Client: The target is a MoaD/ThiS family protein from Ilumatobacteraceae, possibly just one domain of it.

Target sequence: MAQVTFAKALQRHVDCPPATIEADTLRGVFDGYFAQFPAARTYVLDEHGAVRRHIAVFVAGELIADRGGLADGVDADDDVHVFQALSGGAT

My starting nanobody, numbered sequentially along the chain: QVQLQESGGGLVQPGGSLRLSCAASGSDVEFALRGWYRQAPGKQRELVAAIFAVGLLLYADSVKGRFTISRDNAKNTVYLQMNSLKPEDTAVYYCTAVAKGTRERYWGQGTQVTVSS

The predicted pose of the binder on its target:
Amino acid sequence: MAQVTFAKALQRHVDCPPATIEADTLRGVFDGYFAQFPAARTYVLDEHGAVRRHIAVFVAGELIADRGGLADGVDADDDVHVFQALSGGAT
Amino acid sequence: QVQLQESGGGLVQPGGSLRLSCAASGSDVEFALRGWYRQAPGKQRELVAAIFAVGLLLYADSVKGRFTISRDNAKNTVYLQMNSLKPEDTAVYYCTAVAKGTRERYWGQGTQVTVSS
Repeated sequence: MAQVTFAKALQRHVDCPPATIEADTLRGVFDGYFAQFPAARTYVLDEHGAVRRHIAVFVAGELIADRGGLADGVDADDDVHVFQALSGGAT
Repeated sequence: QVQLQESGGGLVQPGGSLRLSCAASGSDVEFALRGWYRQAPGKQRELVAAIFAVGLLLYADSVKGRFTISRDNAKNTVYLQMNSLKPEDTAVYYCTAVAKGTRERYWGQGTQVTVSS
């Protein structure tokens, strides 16, 4: 199961606690996550379902390749980290 | 194969400081992520701090402002500076690393940190 963690800056604006989600793509991880925490969806995804320009998403420590389709593969026990837009080492 | 070795744990009084080190050896692997987890008795393992290859940092809320993660790439070592320690920080601390490309995760053996008067 993938572990989803949001940076603290995002947690100040919306309820987005750490959670584990069973899925094999980033799309599936986010669908499962936003089913539990629906308020977080609009902070991460735009109206087209793409990751917003000010959001960075990492799978297993690497920046995702597919911001629109979210087709990036997610293995069991992979970390999914979500950050807000950064200036020099922000969390 | 990759081996991670923690050091710097021990017994300290509340308000004290410790610095943990995690040296990586045994392979020429690039890491996407290095970090620290901790596990207290009867609790699930939790993230403490992480440093990404691109330089981004992540901290658990319970340690932010007190703990600092850093790295020395020349020594292939990651550090956790722990200040203003509280009894609630008592746990076994594990370093971890995730390899680029393969996504293989490595764990250290753990080092005990005990904060007690």

Where is the site?

Consultant: It centres on the target's strand residues F58, H81 and F83, and extends to the loop at A60 and G61 and an acidic patch of D75, D78 and D79. Every structure and effect here is a computed prediction, with no binding measurements behind it. Each variant is compared with the reference, the best design up to that point.

Client: In the binder's CDR2, F52 rests against the target's F58, G61, H81 and F83, while L57 only grazes F83. Would I regret ordering F52Q with L57Y?

Consultant: No, predicted binding improves, and this becomes the reference. Q52 stays against F58 and F83 and forms a hydrogen bond to H81, Y57 remains peripheral, and the binder's L33 now reaches the target's D79. The hydrogen bond is a plausible cause, though this pair doesn't separate the substitutions.

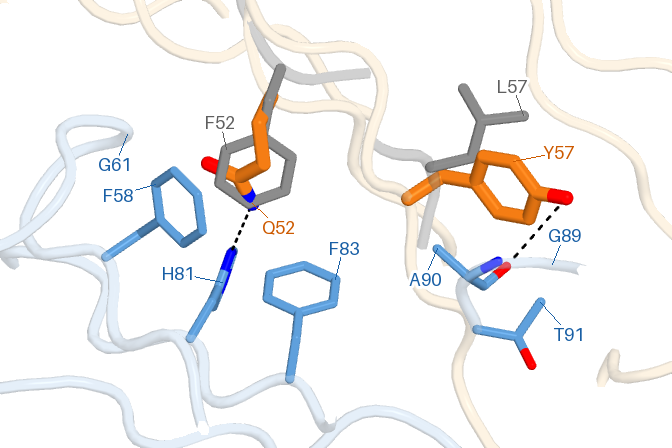
F52Q and L57Y near the target's F58, H81 and F83, with old side chains gray, new ones orange and target residues blue. The close-ups each come from a single predicted structure, whose polar contacts are dashed; the discussion ignores those that don't recur across predictions.

Client: The binder's L56, in CDR2, touches F58, F83 and A90. Its R103, in CDR3, lies against A60, hydrogen-bonds to the G73 backbone and forms salt bridges with D75 and D78. Does binding go down after L56N with R103V?

Consultant: Yes, steeply in the prediction, and no reliable complex emerges. Asparagine is a poor partner for aromatic rings and valine cannot pair with aspartates, so either could be responsible.

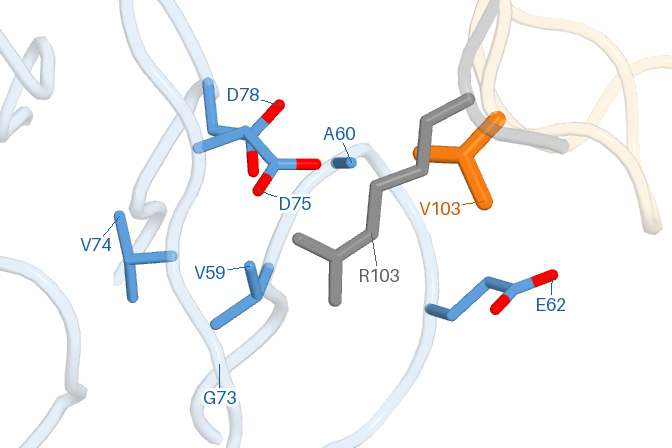
R103V overlaid on the reference pose, near the target's A60, G73, D75 and D78.

Client: The binder's L58, also in CDR2, sits against T5, A7, H81 and F83. Is the effect of L58Q on affinity positive, negative or null?

Consultant: Strongly negative, as modelled, with no dependable placement for the nanobody. This substitution stands alone, which suggests that this stretch of the target's sheet needs a nonpolar partner. Burying an amide without matching hydrogen bonds is costly.

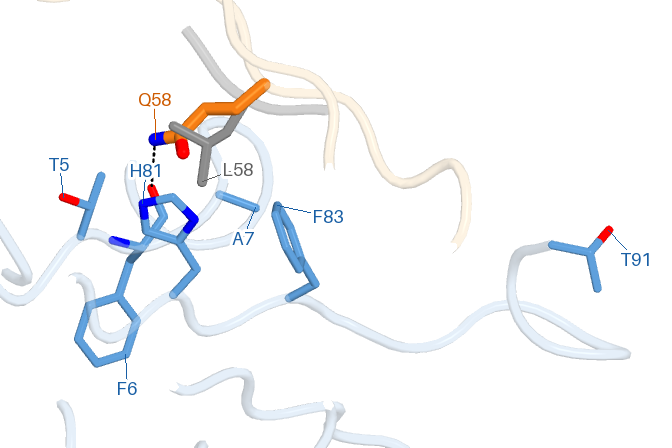
L58Q among the target's T5, A7, H81 and F83.

Client: Take that same L58, plus CDR3's V98, which just brushes A60 and D79. Does L58T with V98A gain or lose affinity?

Consultant: It is predicted to lose a great deal, and its position on the target is unresolved. Threonine is shorter and more polar than leucine, so I suspect lost packing at 58, although V98A may contribute.

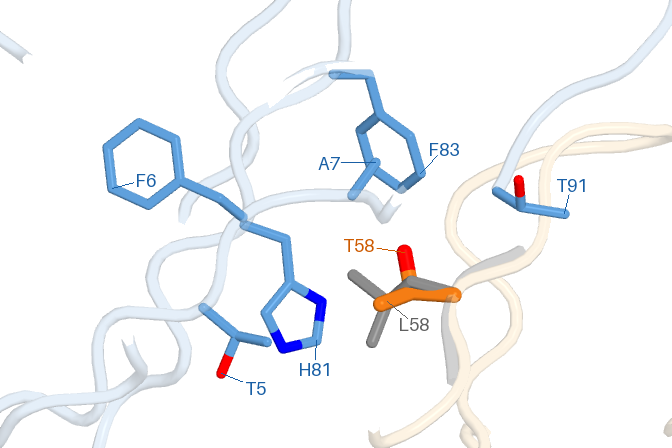
L58T placed on the reference pose, beside the target's T5, A7, H81 and F83.

Client: V54 in CDR2 leans on the target's F58, and R103 pairs with D75 and D78. Is V54M with R103F an order I'd regret?

Consultant: Probably, as computed binding is far worse and no convincing arrangement appears. Phenylalanine offers the aspartates bulk without charge. The longer methionine might also crowd F58, but its effect isn't isolated.

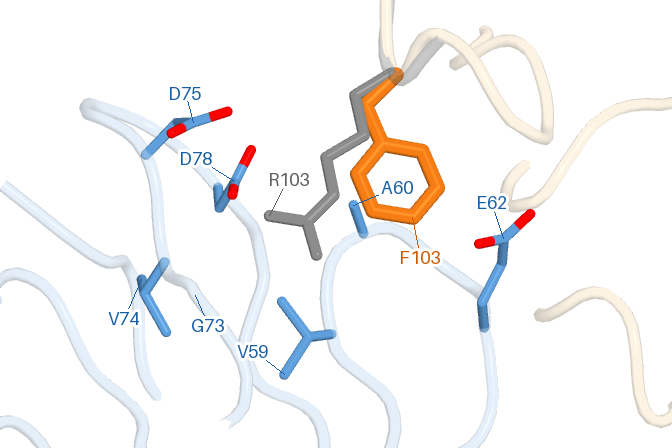
R103F superposed on the reference pose, near the target's A60, G73, D75 and D78.

Client: What about L58T with R103L, replacing the leucine on H81 and F83 and the arginine at the acidic loop? Does binding fall?

Consultant: Yes, predicted binding falls sharply, leaving no trustworthy pose. The chemistry looks mismatched at both ends, with a polar group facing a largely nonpolar surface and a hydrocarbon facing carboxylates.

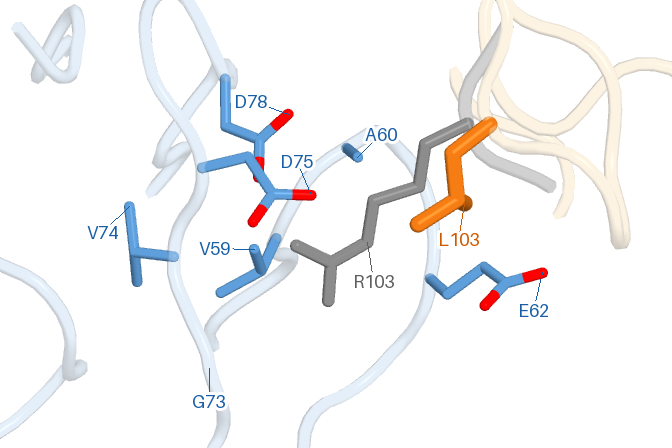
R103L overlaid on the reference pose, by the target's A60, G73, D75 and D78.

Client: In CDR3, the backbone of G101 hydrogen-bonds to the target's E62, and R105 forms a salt bridge with D79. Is G101A with R105S positive, negative or neutral?

Consultant: Very negative in the prediction, with the binding mode left uncertain. Serine cannot replace the salt bridge, and alanine may restrict a backbone shape that glycine allows. Either explanation would fit.

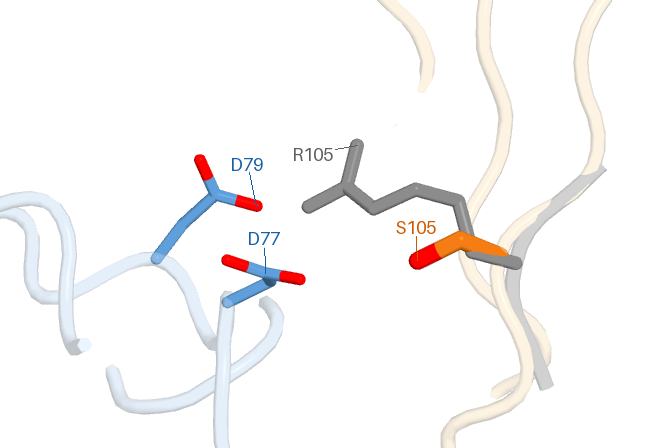
R105S placed on the reference pose, near the target's D77 and D79.

Client: The binder's Y57 makes only glancing contact with F83. Explain whether Y57A gains or loses affinity.

Consultant: It gains predicted affinity and becomes the reference, with Q52 retained. A57 still only grazes F83, but in CDR1, A32 now touches the target's E62 and L33 touches G61. Removing a ring that contributes little may let the neighbouring loops settle closer.

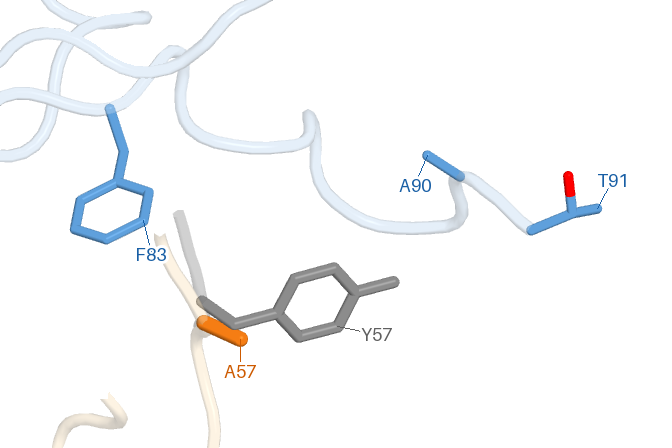
Y57A near the target's F83, A90 and T91.

Client: R103 still engages A60, the G73 backbone, D75 and D78. Would I regret R103N by itself?

Consultant: Probably, since modelled binding is much worse and no credible complex forms. This isolates position 103. Asparagine can donate hydrogen bonds but is short and neutral, so polarity alone appears insufficient for this acidic loop.

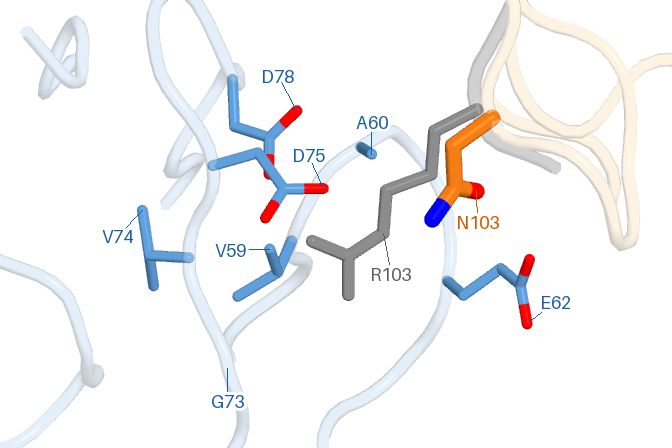
R103N superposed on the reference pose, near the target's G73, D75 and D78.

Client: A32 lies against G61 and E62, and R103 bridges D75 and D78. Does binding drop with A32V and R103K together?

Consultant: Yes, the predicted drop is large. V32 keeps only G61, K103 merely skims A60 and E62 and makes no salt bridges, and G101 loses its hydrogen bond to E62. Lysine keeps the charge, so arginine's broad guanidinium group may be what matters, unless the larger valine is displacing the loops.

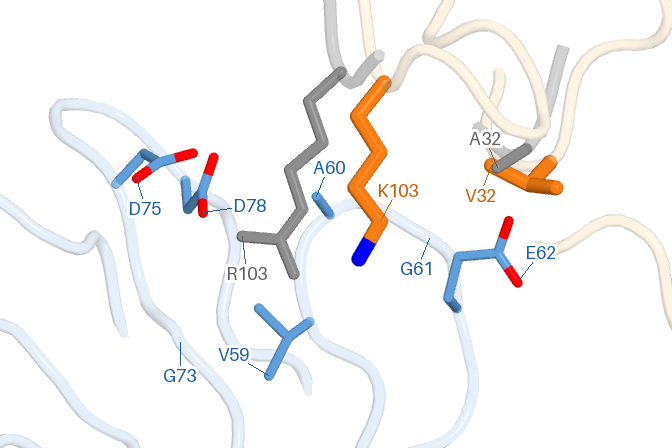
R103K and A32V near the target's A60, G61, E62, D75 and D78.

Client: Q52 touches F58 and F83 and hydrogen-bonds to H81, while L58 covers T5, H81 and F83. Which way does Q52W with L58N move affinity?

Consultant: Far downward, by the prediction, and the nanobody has no well-defined placement. Tryptophan may be too large to mimic glutamine beside H81, and asparagine again puts a polar group at 58.

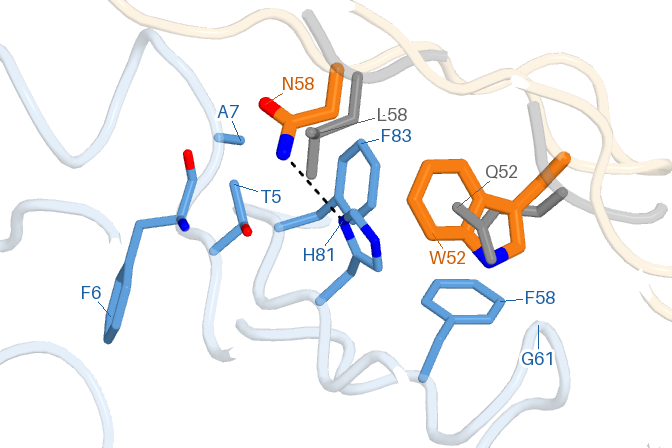
Q52W and L58N by the target's T5, F58, H81 and F83.

Client: CDR2's A50 scarcely reaches H81, the residue Q52 hydrogen-bonds to. Does A50Q with Q52M gain or lose?

Consultant: It loses heavily in computed affinity, with no reliable pose. Methionine is about glutamine's size but lacks the amide. A glutamine at 50 apparently doesn't compensate, and may add crowding.

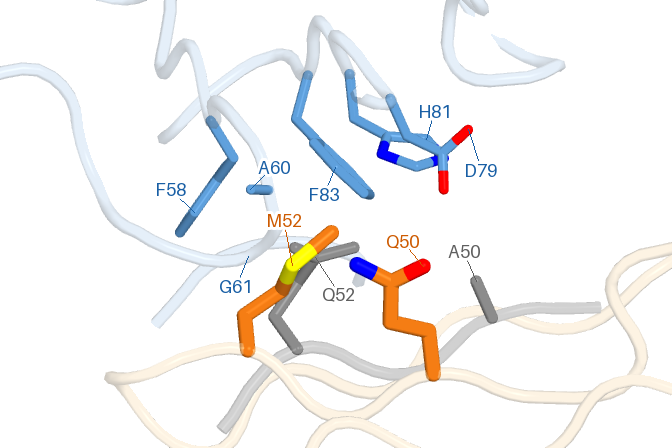
Q52M and A50Q near the target's F58, D79, H81 and F83.

Client: With Q52 on F58, H81 and F83, and A57 at the edge of F83, would I regret Q52T with A57W?

Consultant: Probably, because predicted binding is far weaker. T52 touches only F58, seemingly too short to reach H81. W57 finds the target's G88 and the binder's framework D61 meets K8, but these outlying contacts don't appear to make up for the central ones.

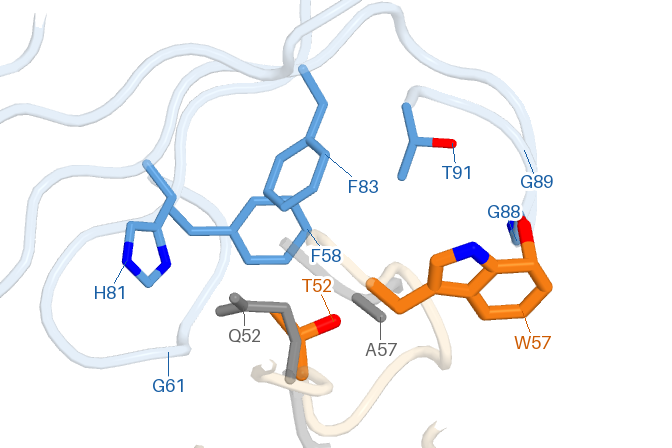
Q52T and A57W near the target's F58, H81, F83 and G88.

Client: Does binding go down if Q52F alone swaps the glutamine bonded to H81 for the original phenylalanine?

Consultant: Yes, by a wide margin in the prediction. F52 contacts F58, G61, H81 and F83, yet the hydrogen bond to H81 is gone. The binder's L33 also loses D79 and H81, and G101 loses E62. The ring may hold the surrounding loops away, which supports F52Q as a source of the earlier gain.

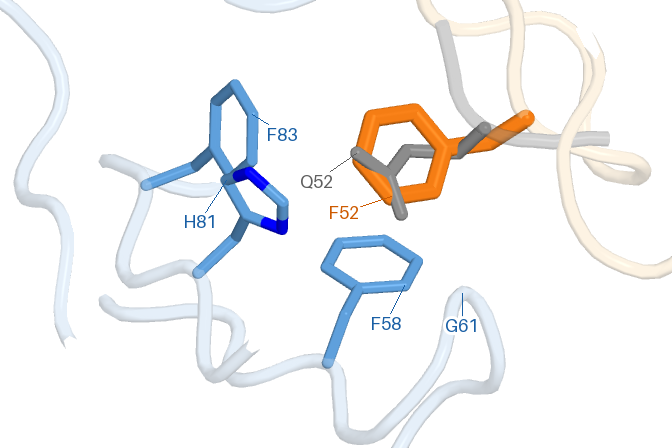
Q52F among the target's F58, G61, H81 and F83.

Client: In CDR1, A32 contacts G61 and E62, and L33 contacts G61, D79 and H81. Is A32S with L33T positive, negative or null?

Consultant: The modelled effect is strongly negative, and the complex is poorly determined. Both add hydroxyls to closely packed positions, and threonine probably cannot span the surface leucine covers. Their individual costs are unknown.

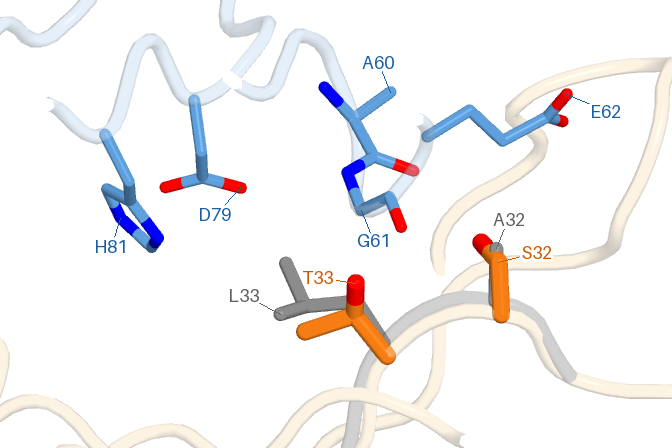
L33T and A32S overlaid on the reference pose, near the target's G61, E62, D79 and H81.

Client: L56 rests on F58 and F83, while Y59, also in CDR2, has no consistent target contact. Explain whether L56F with Y59N gains or loses affinity.

Consultant: It gains in the prediction, so both substitutions enter the reference. F56 keeps F58 and F83 and extends to A85, while N59 makes no lasting contact either. A larger ring beside the target's aromatics is the likelier reason, but an indirect effect of N59 remains possible.

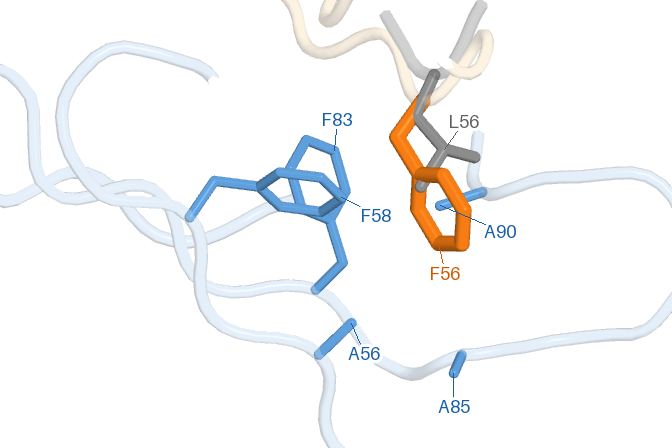
L56F beside the target's F58, F83 and A85.

Client: Q52 hydrogen-bonds to H81, and R105 pairs with D79. Would I regret Q52K with R105N?

Consultant: Probably, as expected binding is far poorer and no dependable pose emerges. Lysine brings a charge next to aromatic rings, while asparagine removes one from beside an aspartate. Both could hurt.

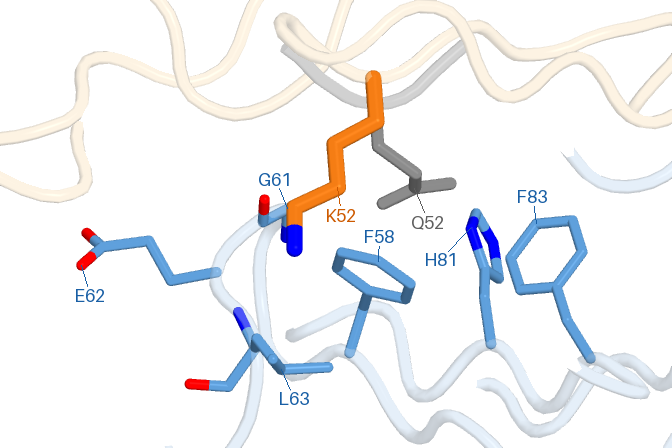
Q52K placed on the reference pose, near the target's F58, H81 and F83.

Client: Which design is best overall, and what does this target want?

Consultant: The best carries F52Q, L56F, L57A and Y59N. Its predicted binding is far better than the starting design's, though confidence in the interface is only moderate.

Its sequence is: QVQLQESGGGLVQPGGSLRLSCAASGSDVEFALRGWYRQAPGKQRELVAAIQAVGFALNADSVKGRFTISRDNAKNTVYLQMNSLKPEDTAVYYCTAVAKGTRERYWGQGTQVTVSS

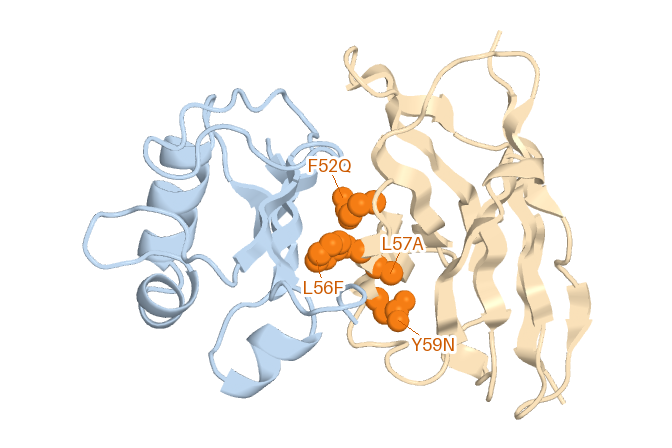
The whole final complex, with the target pale blue, the binder pale orange and side chains that differ from the start as orange spheres.

Consultant: The predictions favor nonpolar cover for the target's F58 and F83, supplied by the binder's V54, F56 and L58, with glutamine at 52 to hydrogen-bond to H81. They favor arginine at 103 for D75, D78 and the G73 backbone, and a small residue at 57. They also lean toward keeping R105 for D79, G101 for E62, and A32 and L33 against G61, although those, like V54, are changed only in pairs. What they disfavor is a polar residue at 58, phenylalanine or the other replacements tried at 52, and giving up R103, even for lysine in the one pairing tried.